Mutations in a nanobody against a Bacteroidota CoA-binding domain

The target is a CoA-binding domain-containing protein from Bacteroidota, possibly a single domain of it: MSKKTLVLGASLKAERYSNIVIHRLRKYNVETVAIGLRPGTIDDVAIDTDLVPYEDVDTVTLYLNPQRQEPYYEYILSLNPNRVIFNPGTENPTFYKKLQNDGVEVEVACTLVMLGTKQY

The starting binder is a nanobody (VHH): QVQLVESGGGLVQAGGSLRLSCAASERTSSILIMGWFRQAPGKEREFVAAILWYDDFTDYADSVKGRFTISRDNNKNTISLQMNSLKPEDTAVYYCAAGWGGRGVLSISDYLHWGQGTQVTVSS

Modelled complex:
């Protein structure tokens, strides 16, 4: 099963976890798309600045605080992912309920740890 | 609770080398990253190097890149900092740090646990 992953909140700054995670996803050969505030490229992944209706996204991994997540609730649901990962600092119980009502798995975990421990 | 204990500091001549070690009391889910910071007298604590615990990612401050190497030993729950080609400007208290917080690896606020520090003095 493909684990095609959207990184939401991607950064061009190499020291940010939302940048590091894209490099690590691609190192582990995960098909990756990214949305962030500034256009650019990380590894072979372009950062889109619009809410692109990507096809077949399995996983959305969040690098946005709860307040910044609000404009994306309906967008994320529209992608019909199998799971959404809430990295440290992104926990959002209000959004968990919306996702769970739609049958989307909620994972409160660090994507980098999941990748590094082969639990992704 | 995680405790961090540094060792290996001391006095060294410019151009010399030192190896710092930091032992963590045990691994917890609160550790993603470990690193080294340093603080010279009258200055803010600054980033030196970081390493992901579950991956081979490392990062370095520009001022030490090429001279310092961070590494980890999973069996001993330790990280090390090999410091080569030392300069008087490297004189500082060096702190081990471990964390899970923040948005990245460079800021003090990205790290939750801190050691007591070990003095490094580089004489000319």
């Amino acid at each position: 099963m493909s684990k095609k992953t959207l990184v939401l909140g991607a950064s061009l700054k190499a020291e940010r976890y939302s940048n590091i995670v894209i490099h690590r996803l691609r190192k582990y050969n995960v098909e990756t798309v990214a949305i962030g505030l500034r256009p650019g490229t990380i590894d072979d992944v372009a950062i889109d600045t619009d809410l692109v209706p990507y096809e077949d996204v399995d996983t959305v991994t969040l690098y946005l605080n709860p307040q910044r997540q609000e404009p994306y609730y309906e967008y994320i649901l529209s992608l019909n992912p199998n799971r959404v990962i809430f990295n440290p600092g992104t926990e959002n119980p209000t959004f968990y309920k919306k996702l769970q009502n739609d049958g989307v798995e909620v994972e409160v975990a660090c994507t980098l740890v999941m990748l590094g421990t082969k639990q992704y | 609770q995680v405790q961090l204990v540094e060792s290996g500091g001391g006095l060294v001549q410019a151009g010399g080398s030192l190896r710092l070690s930091c032992a963590a009391s045990e691994r917890t889910s609160s550790i993603l990253i470990m690193g080294w910071f340093r603080q010279a007298p009258g200055k803010e604590r600054e980033f030196v190097a970081a390493i992901l615990w579950y991956d081979d990612f490392t990062d370095y401050a520009d001022s030490v890149k090429g001279r310092f190497t961070i590494s980890r030993d999973n069996n001993k729950n330790t990280i090390s900092l090999q410091m080569n080609s030392l300069k008087p400007e490297d004189t500082a208290v060096y702190y081990c740090a471990a964390g899970w917080g923040g948005r990245g690896v460079l800021s003090i606020s990205d790290y939750l646990h801190w050691g007591q520090g070990t003095q490094v003095t580089v004489s000319s």

The site combines target helix residues Y17, I20, R24, L112, V113, G116 and T117 with loop residues A14, E15, R16, Y63, P88 and C110. At the start, the binder's CDR1 rests L32 on Y17 and C110. CDR2 lays Y54 across V113, G116 and T117, puts F57 on I20, and reaches R24 with D55 and D56. CDR3 sets W100 against P88, C110 and V113, then runs along E15 to Y17.

Every structure and binding outcome here is computed, and nothing has been measured. Numbering is sequential along each chain, not by an antibody scheme. Mutations are always in the binder, and each variant is built on and compared with the current lead, initially the starting design.

By the model's reckoning, the R103D/G104S variant is a stronger binder than the starting design. In CDR3, R103 holds a positive charge close to the target's R16. D103 replaces that repulsion with a salt bridge and keeps the backbone hydrogen bond to Y17. S104 trades the glycine's hydrogen bond with Y17 for one to the backbone of E15, and packs there too. Elsewhere, the binder's L32 gains the target's L112 and V113, while D55 loses its hydrogen bond to Y28 and D56 its salt bridges to R24 and K27. Relieving the charge conflict is a plausible cause, though the mutations are not separated. Both carry forward in the new lead.

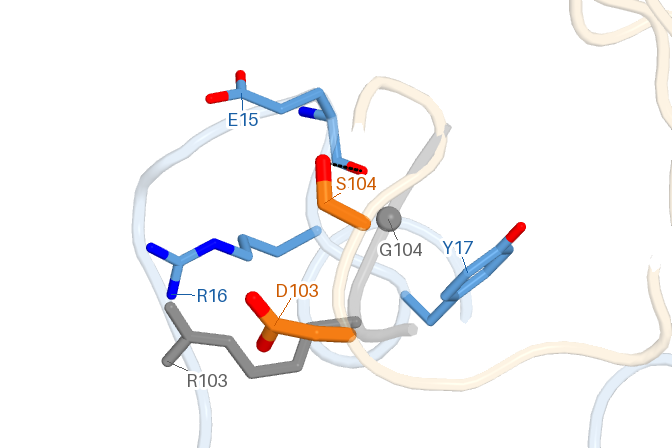
R103D/G104S beside target E15, R16 and Y17, with old side chains in gray, new ones in orange and target residues in blue. These views use one predicted model apiece and draw its polar contacts as dashes; the text follows the consensus of the predictions, so the two can differ.

I33F/S104G is flagged for a large predicted loss of affinity. In the lead, I33 of CDR1 only grazes the target's Y17, and S104 hydrogen bonds to E15. The variant has no reliable bound structure, so its contacts cannot be read. A bulky ring may not fit at position 33, but the loss could also involve the missing serine. The lead is unchanged.

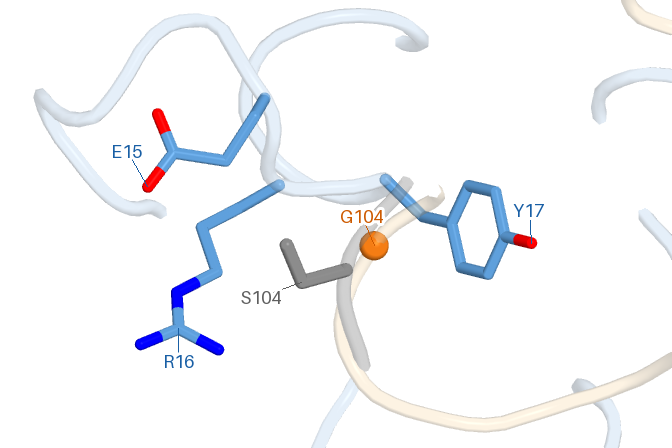
S104G with target E15, R16 and Y17.

With S107D, the binder is predicted to grip the target about the same. Neither serine nor aspartate at this CDR3 position makes lasting contact with the target, so the added charge seems to have nothing to act on. The mutation is not kept.

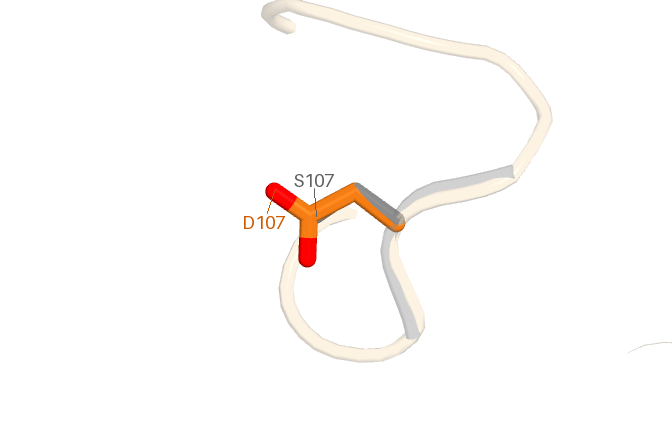
S107D, with no target residue near enough to draw.

The model rates D59N/S104G about as good a binder as the current lead. Position 59 in CDR2 only brushes the target's E15, as either aspartate or asparagine. G104 gives up the serine's hydrogen bond and packing at E15, while the binder's D103 loses its salt bridge to R16 and Y54 slips off V113. Those contacts appear dispensable here, unless removing a negative charge near E15 offsets their loss. The result also points to I33F as the likelier culprit in I33F/S104G. Neither mutation is kept.

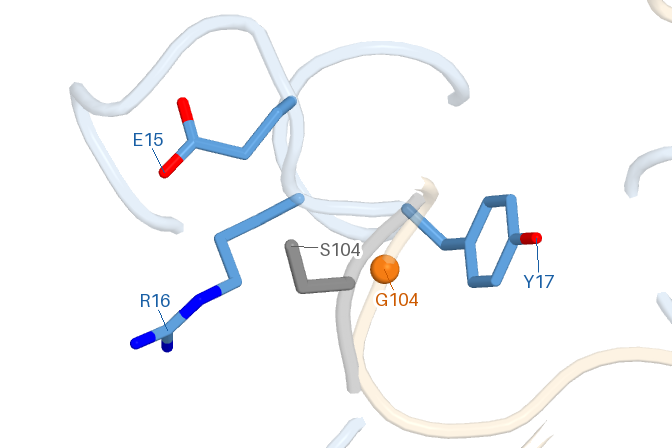
S104G among target residues E15, R16 and Y17.

For I33M/G102S, the prediction is a large drop in affinity. M33 packs on the target's Y17 and S102, in CDR3, on P88, where the original residues make only glancing contact. The binder also adds packing from L52 to I20, W100 to C110 and S104 to R16, but loses L32's contact with V113 and S104's hydrogen bond to E15. The contacts do not readily explain so large a drop. One possibility is that CDR3 needs glycine's backbone freedom at 102. The lead stands.

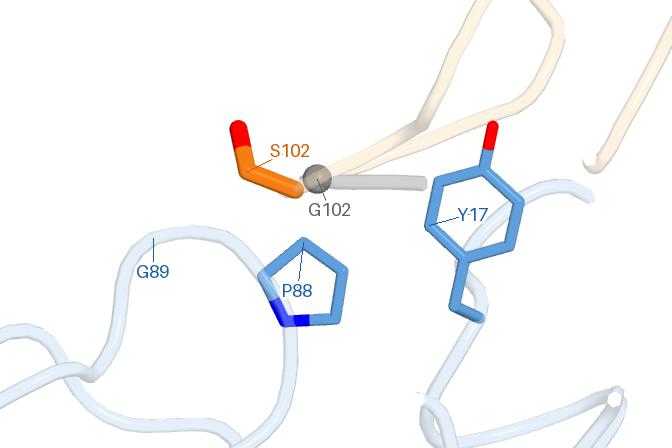
G102S near target Y17, P88 and G89.

With F57L, the binder is expected to hold the target less well. F57 in CDR2 packs on the target's I20, and leucine keeps that contact while also reaching R24. Since this mutation comes alone, it suggests that a flat aromatic ring suits this patch of helix better than a branched aliphatic side chain. F57 stays.

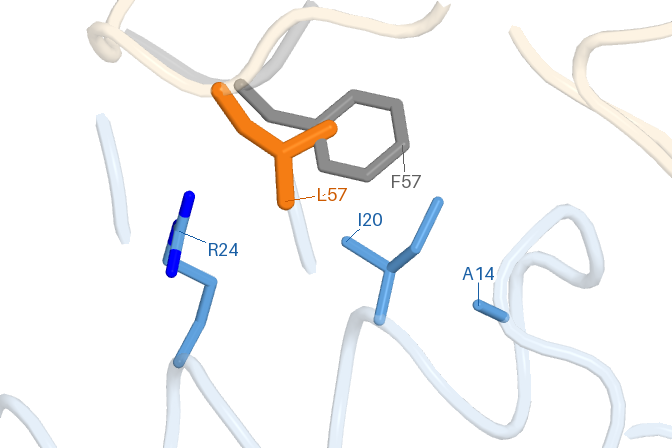
F57L with target A14, I20 and R24.

In the model, S29K/L52Q is a far weaker binder than the current lead. S29 in CDR1 lies at the edge of the target's V113, and L52 in CDR2 lightly touches Y17 and I20. No dependable binding pose emerges for the variant. A long charged lysine or a polar glutamine could each sit badly beside these largely nonpolar residues, and the pair cannot be told apart. Both are dropped.

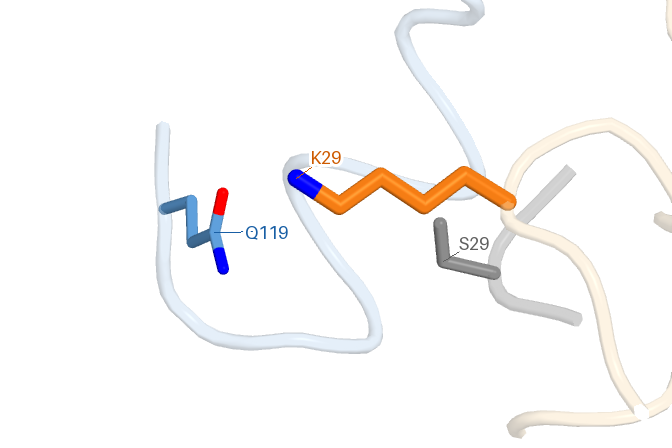
S29K near target Q119, with the variant laid onto the earlier design's pose.

F57D/D103V draws a flag for lower predicted affinity. D57 forms a salt bridge with the target's R24 but abandons the packing on I20. V103 still packs on R16 and keeps the backbone hydrogen bond to Y17, but cannot form the aspartate's salt bridge. The new charge pair evidently does not make up for what is removed. That agrees with F57L on the value of the ring, although D103V may share the cost. The lead is retained.

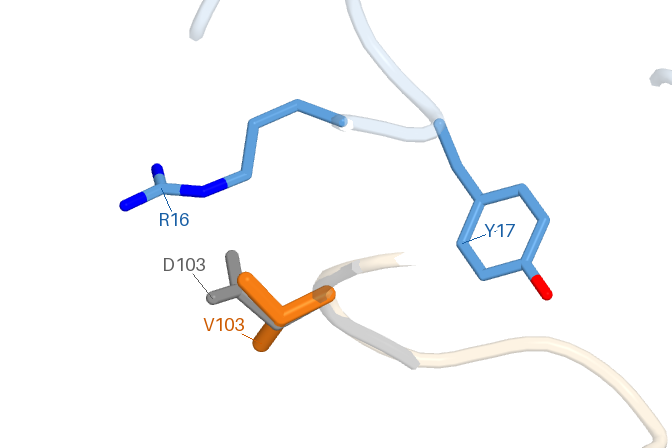
D103V beside target R16 and Y17.

With G101T/G102Q, the modelled grip on the target is far worse. Both CDR3 glycines just skim the target's Y17 and P88, whereas T101 packs on Y17 and Q102 on P88 and G89. The binder's L32 comes away from Y17 and L112, and Y54 from G116, while D56 regains K27 and F57 reaches R24. The new side chains may wedge the binder out of position or distort a turn that depends on glycine. Neither carries forward.

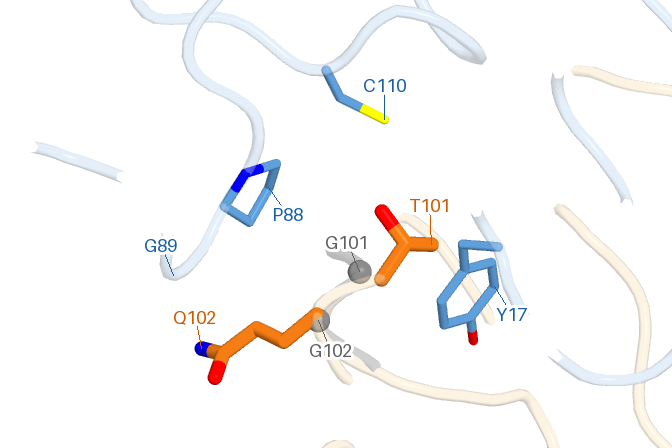
G101T/G102Q with target Y17, P88, G89 and C110.

The model makes L32V/G101W a much weaker binder than the current lead. Valine shortens a CDR1 side chain that packs on the target's Y17, C110, L112 and V113, and tryptophan adds great bulk beside Y17 and P88. The variant cannot be placed on the target with confidence. Crowding at 101 would fit the previous result, but L32V is not tested alone. Both are discarded.

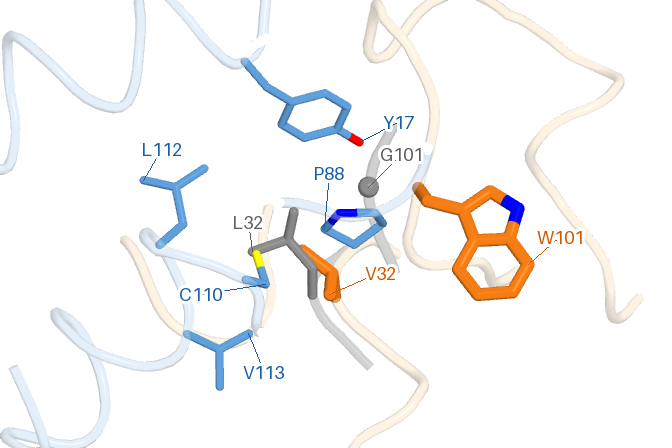
L32V/G101W among target Y17, P88, C110, L112 and V113.

S104P is flagged for a steep fall in predicted affinity. The serine packs on the target's E15 and hydrogen bonds to its backbone, while the proline variant yields no trustworthy complex. Glycine is tolerated here alongside D59N, so losing the hydroxyl is unlikely to be the whole reason. More probably, proline's rigid ring and missing amide hydrogen disturb the stretch where the binder's D103 and V105 pair with the target backbone. S104 stays.

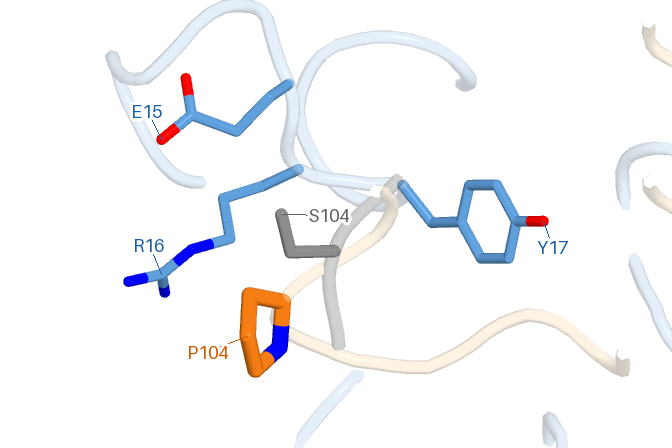
S104P next to target E15, R16 and Y17.

With F57Y, the computed grip is about the same. Tyrosine packs on the target's I20 as phenylalanine does, and its hydroxyl finds no new partner. Set beside leucine and aspartate, this supports the idea that the ring is what matters. The lead keeps F57.

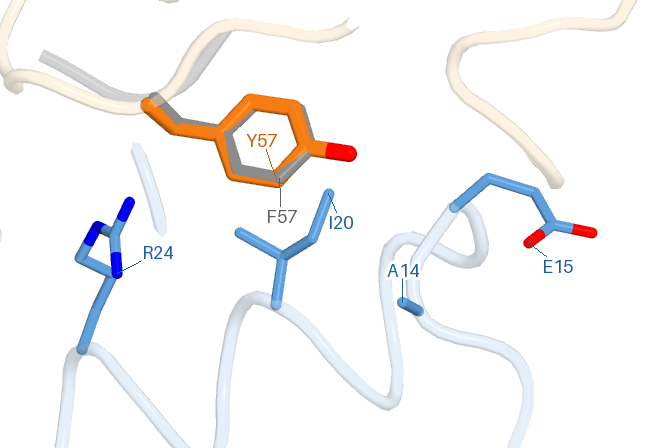
F57Y with target A14, E15, I20 and R24.

By the model's estimate, L106R binds more strongly than the current lead. This CDR3 position packs on the target's E15 both before and after. Arginine keeps a long aliphatic stem for that packing and brings a positive charge near the glutamate. No salt bridge is seen, so a looser electrostatic attraction is only an inference. L106R joins R103D/G104S in the new lead.

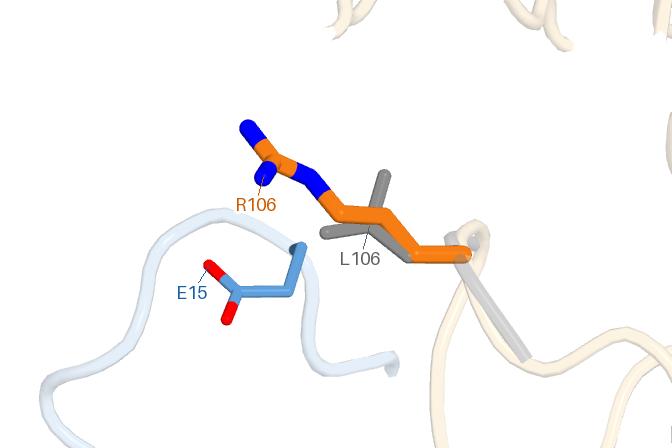
L106R against target E15.

The flag on Y54L/V105L is a large predicted affinity loss. Y54 in CDR2 covers the target's G116 and T117, while leucine reaches only G116. In CDR3, L105 keeps the valine's backbone hydrogen bond to E15 and its packing on E15 and Y17. The visible loss is therefore at 54, where a broad ring can lie flat over a helix glycine, though a poorer fit of leucine at 105 is not excluded. The lead is unchanged.

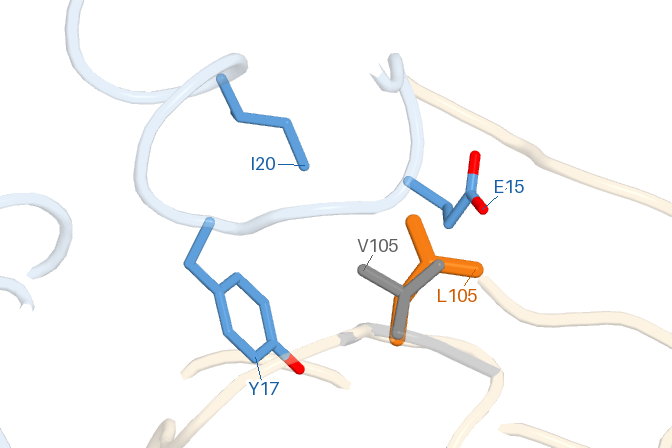
V105L with target E15, Y17 and I20.

With L32A/W100K, the binder is predicted to grip the target better. A32 gives up the leucine's packing on the target's Y17, L112 and V113, and only grazes C110 and V113. W100 in CDR3 is by now just brushing P88 and C110, and K100 packs on P88. The contacts alone do not account for the gain. Less bulk may let the loops settle more comfortably, but neither mutation can take the credit alone. The result does make L32V a less likely cause of the L32V/G101W loss. Both mutations carry forward.

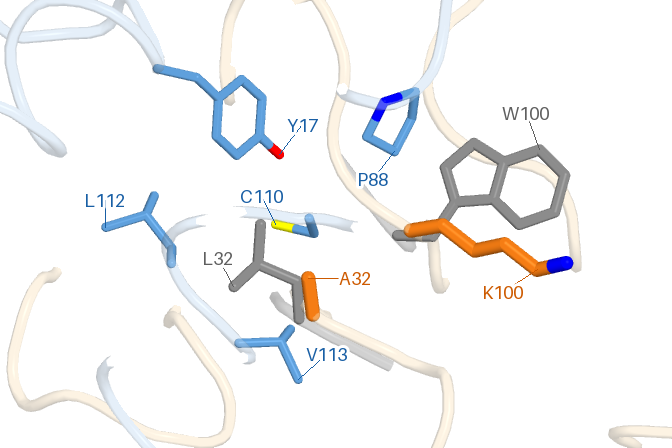
L32A/W100K near target Y17, P88, C110, L112 and V113.

The best design overall carries L32A/W100K/R103D/G104S/L106R. It has a confidently modelled interface and is predicted to bind far better than the start: QVQLVESGGGLVQAGGSLRLSCAASERTSSIAIMGWFRQAPGKEREFVAAILWYDDFTDYADSVKGRFTISRDNNKNTISLQMNSLKPEDTAVYYCAAGKGGDSVRSISDYLHWGQGTQVTVSS

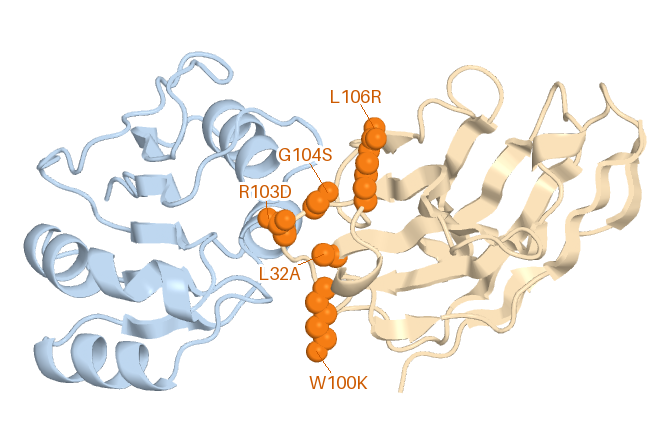
The final complex, with the target in pale blue, the binder in pale orange and side chains that differ from the start as orange spheres.

Against this target, the predictions favor a CDR3 that follows the backbone of E15 to Y17, hydrogen bonding through binder positions 103 to 105, with charges that complement it: aspartate at 103 facing R16 and arginine at 106 beside E15. Serine suits 104, where glycine also seems acceptable, and V105 packs on E15 and Y17. In CDR2 they favor phenylalanine or tyrosine at 57 on I20, and retaining Y54 over V113, G116 and T117. D55 pairs with R24, though it is never varied. Large hydrophobic residues at 32 and 100 are not required, since alanine with lysine does better in the model.

The predictions argue against proline at 104, loss of the ring at 57, and probably a positive charge facing R16. Replacing G101, G102 or I33 always comes with a large predicted loss, as do S29K/L52Q and Y54L/V105L, although all of these are tested only in pairs. Extra contacts alone are a poor guide, as several variants add packing and still fall well behind.